Substitutions in a minibinder designed against a Bacteroidota XisI protein

Target XisI sequence: MDSKVNTYRTLITELLTQYANAPAIFIGDDQVEEQLIIDAERDHYQILTIGWENGKRVYYPVFHLDIKNGKIWVQEDATDFDIVGELERRGVSKDDIVLAFHAPYKRPYTGYAVA

Starting 71-residue binder: MTAEEFYGKKQTPEEYAAIRRLVKKMVDKGELDGITEEMVDAMTDEEVVEYNRDNVPSFLLRNIRPGAFAR

Predicted starting complex, target first:
């Protein structure tokens, strides 16, 4: 169990770091930045967009993944990338992935873990 | 480039595909009303870009990174 969870920590960190380092098509306003947040002690993994654009506050999660009870919880994915499919390609079972951006009552119909 | 500059140029095949994936992601998350993934797949490339411009916040374009997981 600890070995599986450590594997997930490494995988999530790698995926989010690779994403954060990749060039975007759209650069946008200079007053907006992106922050990679890796908390392997509490198993919270995020990429955030934060700043100001056209006089408006920008504060938006790009990715938010948690590890909870030995499973990967996809709390937010605001990208065109299929991170769920990539987790599966890297060997993560559907039973270990929770599509947490769906309300709990919708999850039984997705083919992934409900919790 | 700005969102205005992006929408004002001809998109590449890769850009069309990325926009379609982004719109489908938003549909799956329940963030777009009145549309299904099947409807998005039935759109032409030009229709999907127009839909994205009109319905998806432009700052999400930053989240399209074609080389992030290249193999």
């Amino acid at each position: 169990m600890d070995s599986k969870v450590n594997t997930y920590r490494t995988l999530i960190t790698e995926l989010l770091t690779q994403y954060a380092n990749a060039p975007a098509i759209f650069i946008g306003d200079d007053q907006v930045e992106e922050q990679l947040i890796i908390d392997a002690e509490r198993d919270h993994y995020q990429i955030l967009t934060i700043g100001w654009e056209n006089g408006k506050r920008v504060y938006y999660p790009v990715f938010h993944l948690d590890i909870k009870n030995g499973k990967i919880w996809v709390q937010e994915d605001a990208t065109d990338f299929d991170i769920v499919g990539e987790l599966e390609r890297r060997g993560v079972s559907k039973d270990d992935i929770v599509l947490a951006f769906h309300a709990p009552y919708k999850r039984p119909y997705t083919g992934y873990a409900v919790a | 480039m700005t969102a205005e500059e992006f929408y004002g140029k001809k998109q590449t095949p890769e850009e069309y595909a990325a926009i379609r994936r982004l719109v489908k992601k938003m549909v799956d998350k329940g963030e777009l009303d009145g549309i299904t993934e099947e409807m998005v797949d039935a759109m032409t490339d030009e229709e999907v870009v127009e839909y994205n411009r009109d319905n998806v916040p432009s700052f999400l374009l930053r989240n399209i990174r074609p080389g992030a997981f290249a193999r």

The site comprised a target loop from Ala22 to Asp29, neighbouring Tyr19 and Tyr60, and an acidic stretch from Glu76 to Asp82. The binder faced it mainly with helix 2, helix 5 and its C-terminal loop. All structures and binding outcomes were computational estimates, and none was measured.

Design 1 changed methionine 1 to asparagine and alanine 68 to valine. Met1 had formed a backbone hydrogen bond with target Ile27, and Ala68 had touched target Tyr19. Placed in the starting binder, the pair left predicted binding where it was and was not kept. Val68 also reached target Ala22 and Phe81, while Asn1 made no stable contact, so gains and losses may have cancelled.

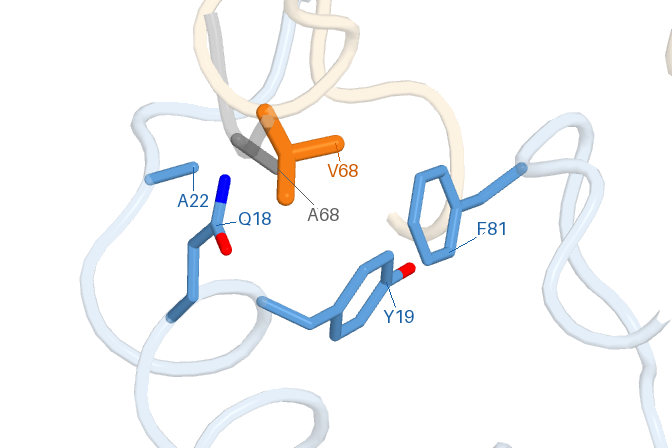
Alanine 68 to valine, with the old side chain gray, the new one orange, and target Gln18, Tyr19, Ala22 and Phe81 blue. Each close-up shows one of several predicted models, with close polar atoms joined by dashes; the description keeps to bonds found in a majority of the models.

Design 2 changed asparagine 52 to leucine and phenylalanine 59 to tyrosine. Asn52, in helix 4, had made no stable target contact, while Phe59, in helix 5, had rested against target Tyr60. With both present, the binder's hold was predicted to tighten, making this the best design so far. Tyr59 kept the aromatic contact, Leu52 stayed off the target, and binder Arg65 and Ala68 gained backbone hydrogen bonds to target Asp80 and Gln18, respectively. The benefit may have been indirect and could not be assigned to either substitution.

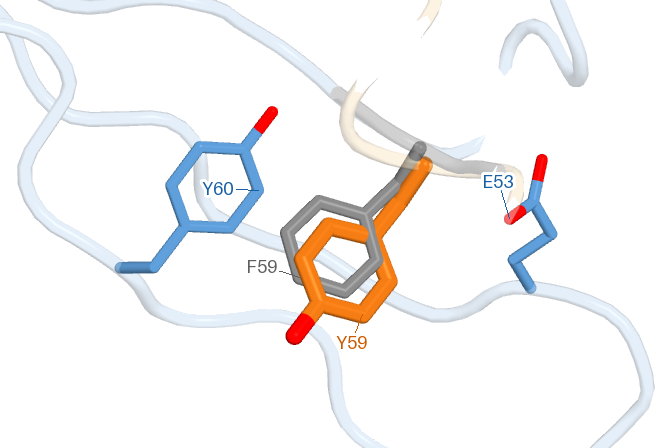
Phenylalanine 59 to tyrosine, with target Glu53 and Tyr60.

Design 3 changed arginine 71 to methionine. This terminal arginine had lain against the similarly charged target Arg89. According to the model, the substitution left binding unaffected, and it was dropped. Met71 made no stable contact, suggesting that the apparent repulsion had cost little.

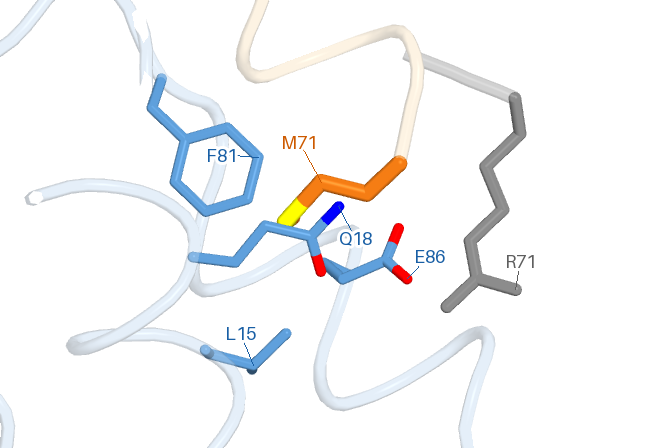
Arginine 71 to methionine, with the old binder superimposed on the new pose, and target Leu15, Gln18, Phe81 and Glu86.

Design 4 changed glutamate 15, which touched target Ile25 from helix 2, to aspartate. The substitution produced no net change in predicted binding and was set aside. Asp15 still reached Ile25, so the longer side chain seemed unnecessary.

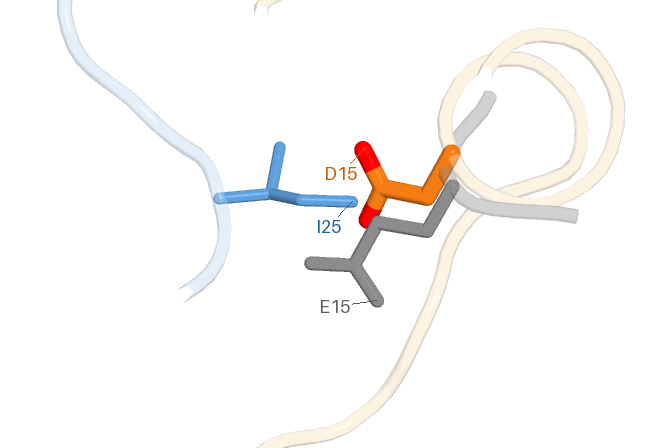
Glutamate 15 to aspartate, with target Ile25.

Design 5 changed lysine 25 to threonine. From helix 2, Lys25 had formed a salt bridge with target Asp77 and hydrogen bonds to the backbone of target Thr79 and Phe81. Placed in the best design so far, threonine shifted predicted binding unfavorably and was discarded. Only the bond to Thr79 survived, probably because a short, neutral side chain could neither span this loop nor complement its charge.

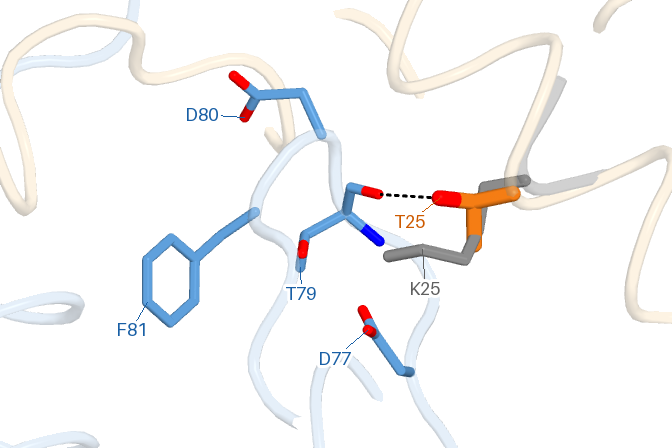
Lysine 25 to threonine, with target Asp77, Thr79, Asp80 and Phe81.

Design 6 changed leucine 61, which leaned on target Phe26 from helix 5, to serine. With serine present, the binder's grip was expected to hold steady, and Leu61 was retained. Ser61 still touched Phe26, as did binder Tyr7 now, suggesting that this contact did not depend on leucine's bulk.

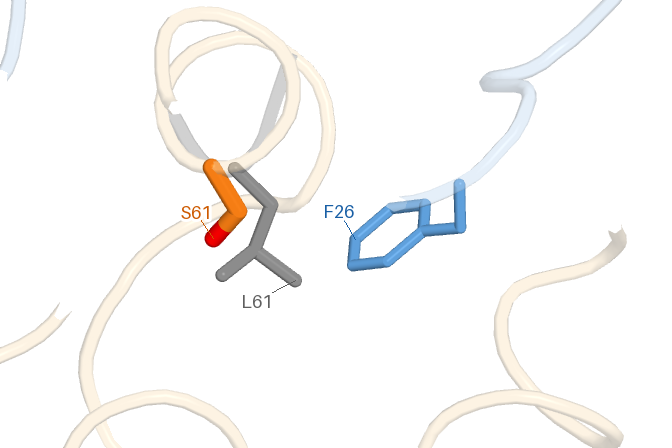
Leucine 61 to serine, with target Phe26.

Design 7 changed alanine 18 to leucine and lysine 29 to glutamate, both in helix 2. Ala18 had touched target Asp80, while Lys29 had paired with target Glu76, hydrogen-bonded to the Asp77 backbone and lain against Phe101. According to the model, the pair greatly decreased binding, and it was discarded. No reliable bound arrangement emerged. Charge reversal beside Glu76 and Asp77 was a plausible cause, although crowding by Leu18 could not be excluded.

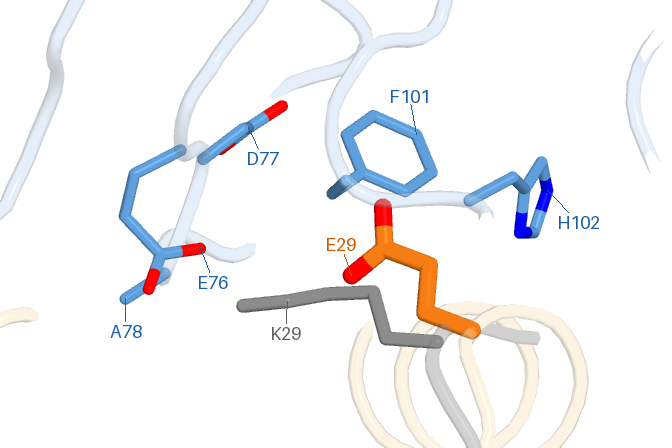
Lysine 29 to glutamate, superimposed on the earlier design's pose, with target Glu76, Asp77, Ala78, Phe101 and His102.

Design 8 changed leucine 61, the neighbour of target Phe26, to tryptophan. This produced no net change in computed binding and was not adopted. Trp61 met Phe26, while binder Arg62 lost contact with it. Tolerance of both serine and tryptophan suggested an open position with little size preference.

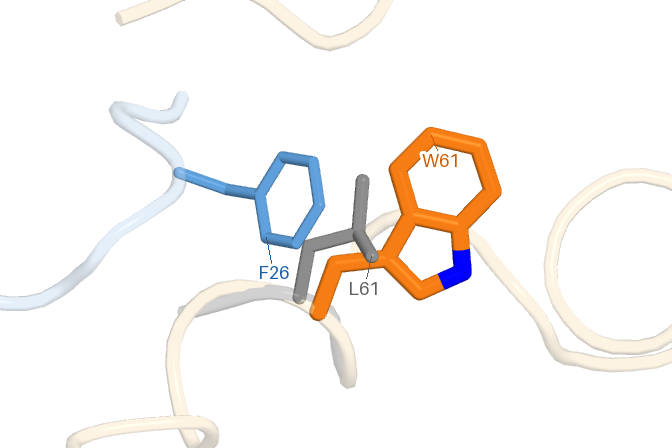
Leucine 61 to tryptophan, with target Phe26.

Design 9 changed glutamate 15 to alanine and arginine 21 to isoleucine. Glu15 had touched target Ile25, and Arg21, in helix 2, had held target Asp80 through a salt bridge and a hydrogen bond to its backbone. Together they left predicted binding where it was and were dropped. Ala15 only grazed Ile25, and Ile21 touched Asp80 without polar bonds. The salt bridge thus seemed dispensable, perhaps because it was exposed to water.

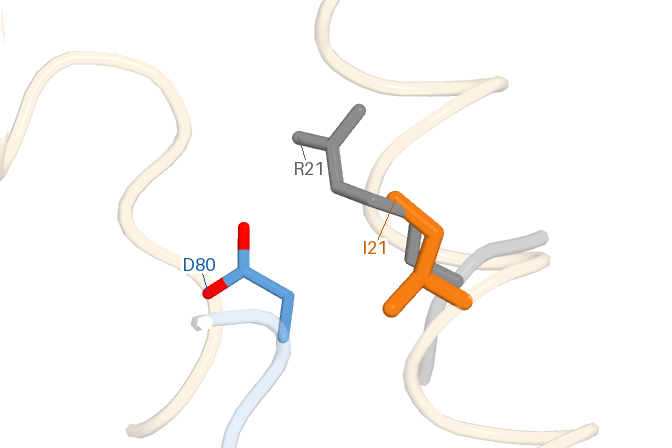
Arginine 21 to isoleucine, with target Asp80.

Design 10 changed lysine 25, which bridged target Asp77 and the Thr79 and Phe81 backbone, to arginine. With arginine present, the binder's hold was predicted to stay the same, and lysine was retained. Arg25 reproduced the salt bridge and hydrogen bonds, suggesting that length and positive charge were what threonine had lacked.

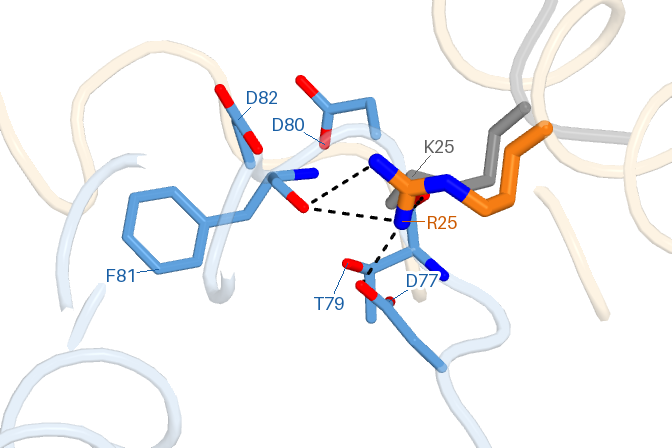
Lysine 25 to arginine, with target Asp77, Thr79, Asp80, Phe81 and Asp82.

Design 11 changed isoleucine 64 to lysine and alanine 68 to threonine in the C-terminal loop. Ile64 had contacted target Ile25 and Asp80, pairing backbones with Ile25, while Ala68 had touched target Tyr19 and bonded through its backbone to Gln18. According to the model, binding decreased sharply, and both were discarded. Lys64 instead met target Tyr19, Ala22 and Glu34, previously partners of binder Arg65, and Thr68 only brushed target Ala22 and Pro23. The loop had apparently slipped, perhaps because lysine favored the acid over hydrophobic Ile25, though neither substitution was tested alone.

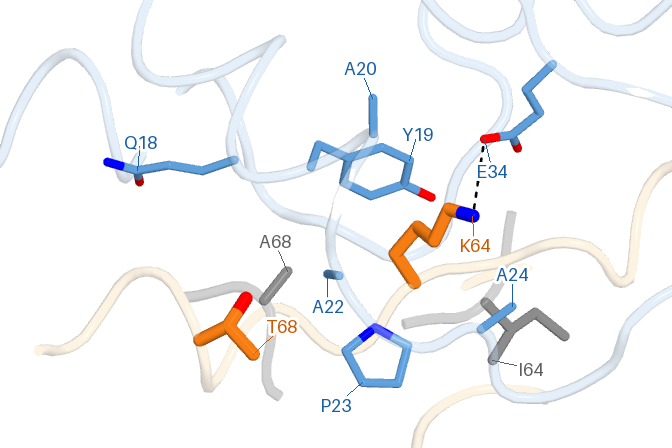
Isoleucine 64 to lysine and alanine 68 to threonine, with the old binder superimposed on the new pose, and target Gln18, Tyr19, Ala22, Pro23 and Glu34.

Design 12 changed leucine 61 to methionine and arginine 71 to glutamine, residues that had touched target Phe26 and Arg89, respectively. The pair produced no net change in predicted binding and was not kept. Met61 preserved its contact and Gln71 hardly reached Arg89, consistent with both positions being permissive.

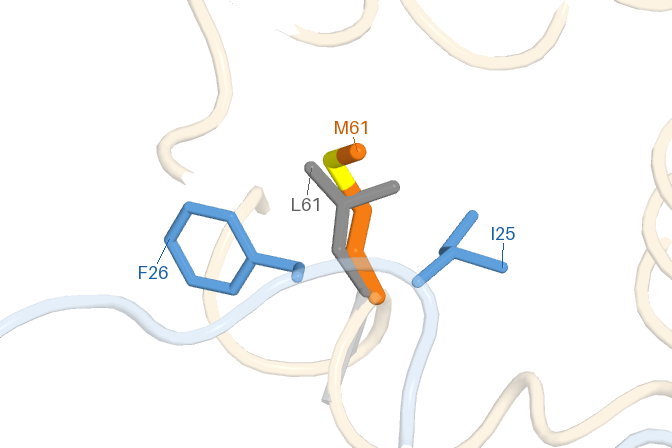
Leucine 61 to methionine, with target Ile25 and Phe26.

Design 13 changed alanine 3, which touched target Phe26 from helix 1, to proline. The substitution shifted predicted binding favorably, giving a new best design so far. Pro3 kept that contact, while binder Leu60 and Ala68 lost theirs with target Tyr60 and Tyr19, respectively, so contacts did not explain the gain. Proline may have stiffened the start of the helix or sat better against the aromatic ring.

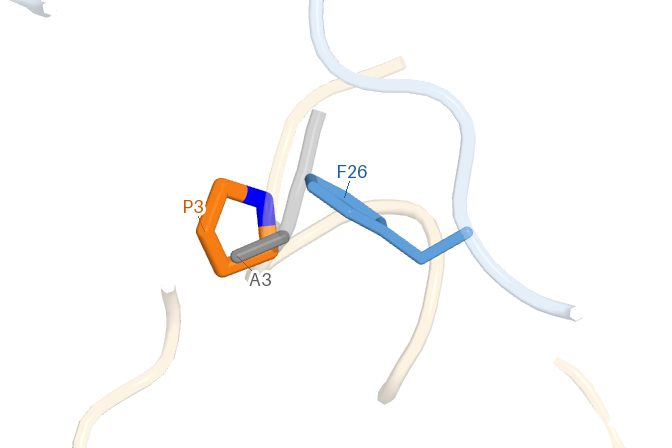
Alanine 3 to proline, with target Phe26.

Design 14 changed methionine 1 to isoleucine and leucine 61 to glutamate. Both had touched target Phe26, and Met1 had also paired backbones with target Ile27. With both substitutions present, the hold was predicted to loosen greatly, and they were discarded. Glu61 still met Phe26, but Ile1 moved to target Ile25, adding a backbone bond, and binder Ile19 lost contact there. A charge beside Phe26 or the rearranged N-terminus could have been responsible.

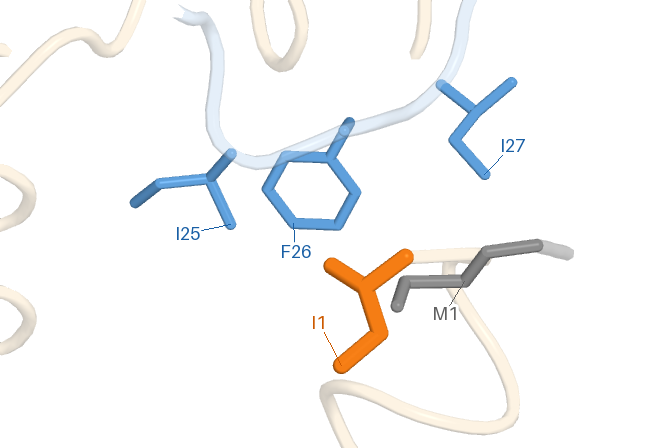
Methionine 1 to isoleucine, with the old binder superimposed on the new pose, and target Ile25, Phe26 and Ile27.

Design 15 changed glycine 8 to alanine and phenylalanine 69 to asparagine. Gly8, in helix 1, had made no stable target contact, and Phe69, in the C-terminal loop, had lain against target Phe81. According to the model, the pair increased binding, and this became the best design so far. Asn69 still touched Phe81 and added hydrogen bonds to target Asp80 and the backbone of Asp80 and Asp82. An amide likely suited this polar loop, though Ala8, still off the target, may have contributed by stabilizing its helix.

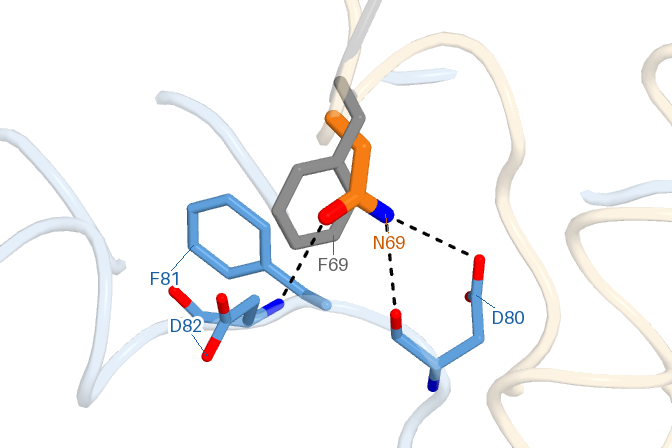
Phenylalanine 69 to asparagine, with target Asp80, Phe81 and Asp82.

Design 16 changed alanine 18 and asparagine 69, each to histidine. Ala18 had lightly touched target Asp80, and Asn69 had hydrogen-bonded to target Asp80 and Asp82. The pair produced a loss in predicted binding and was dropped. His69 kept only the contact with target Phe81, while His18 bonded to Asp80 and binder Arg21 lost its salt bridge there. Loss of the asparagine's bonds or crowding at position 18 may have been the cause.

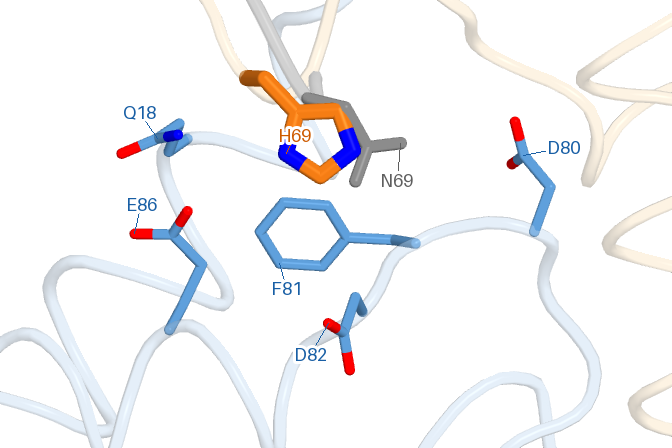
Asparagine 69 to histidine, with target Gln18, Asp80, Phe81, Asp82 and Glu86.

Design 17 changed lysine 25 to serine, at the position linking target Asp77 with the Thr79 and Phe81 backbone. The substitution shifted predicted binding very unfavorably and was discarded. Ser25 scarcely reached Asp77 and Thr79 and formed none of the polar bonds, again pointing to a need for a long, basic side chain.

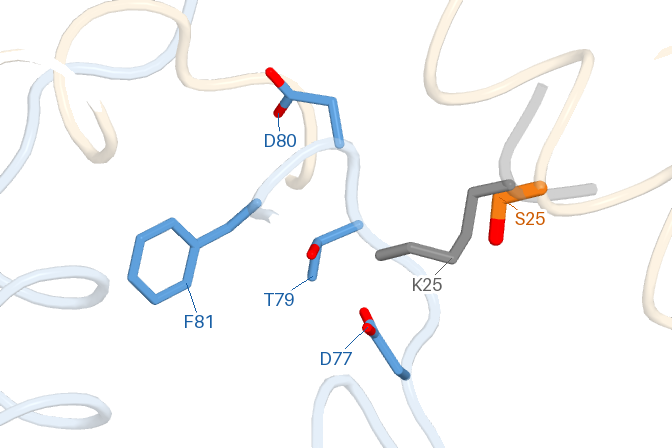
Lysine 25 to serine, with target Asp77, Thr79, Asp80 and Phe81.

Design 15 was the best overall and was predicted to bind far better than the starting binder, with a confidently modelled interface. It carried Pro3, Ala8, Leu52, Tyr59 and Asn69.

Its sequence: MTPEEFYAKKQTPEEYAAIRRLVKKMVDKGELDGITEEMVDAMTDEEVVEYLRDNVPSYLLRNIRPGANAR

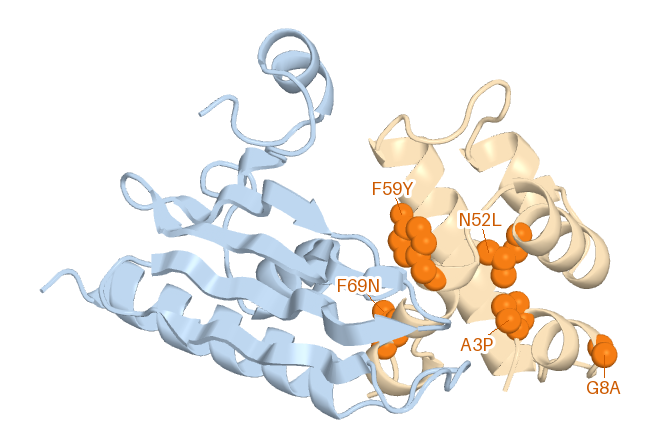
The whole final complex, with the target pale blue, the binder pale orange and side chains differing from the start as orange spheres.

Overall, the predictions favored lysine or arginine at binder position 25, facing target Asp77, and disfavored short, neutral residues there. Less directly, because the substitutions were paired, they favored lysine at 29 near target Glu76, asparagine at 69 beside target Asp80 and Asp82, hydrophobic isoleucine at 64 against target Ile25, and a small residue at 18. Proline was favored at 3, against target Phe26, and tyrosine at 59, against target Tyr60, was favored together with Leu52. Binder Asn63 and Arg65 made extensive contacts around target Tyr19 but were never varied. Binder positions 15, 21 and 71 tolerated the replacements tried, and 61 accepted neutral residues of any size tested. The predictions argued against the combinations that brought glutamate to 29 or 61, lysine to 64, or bulk to 18.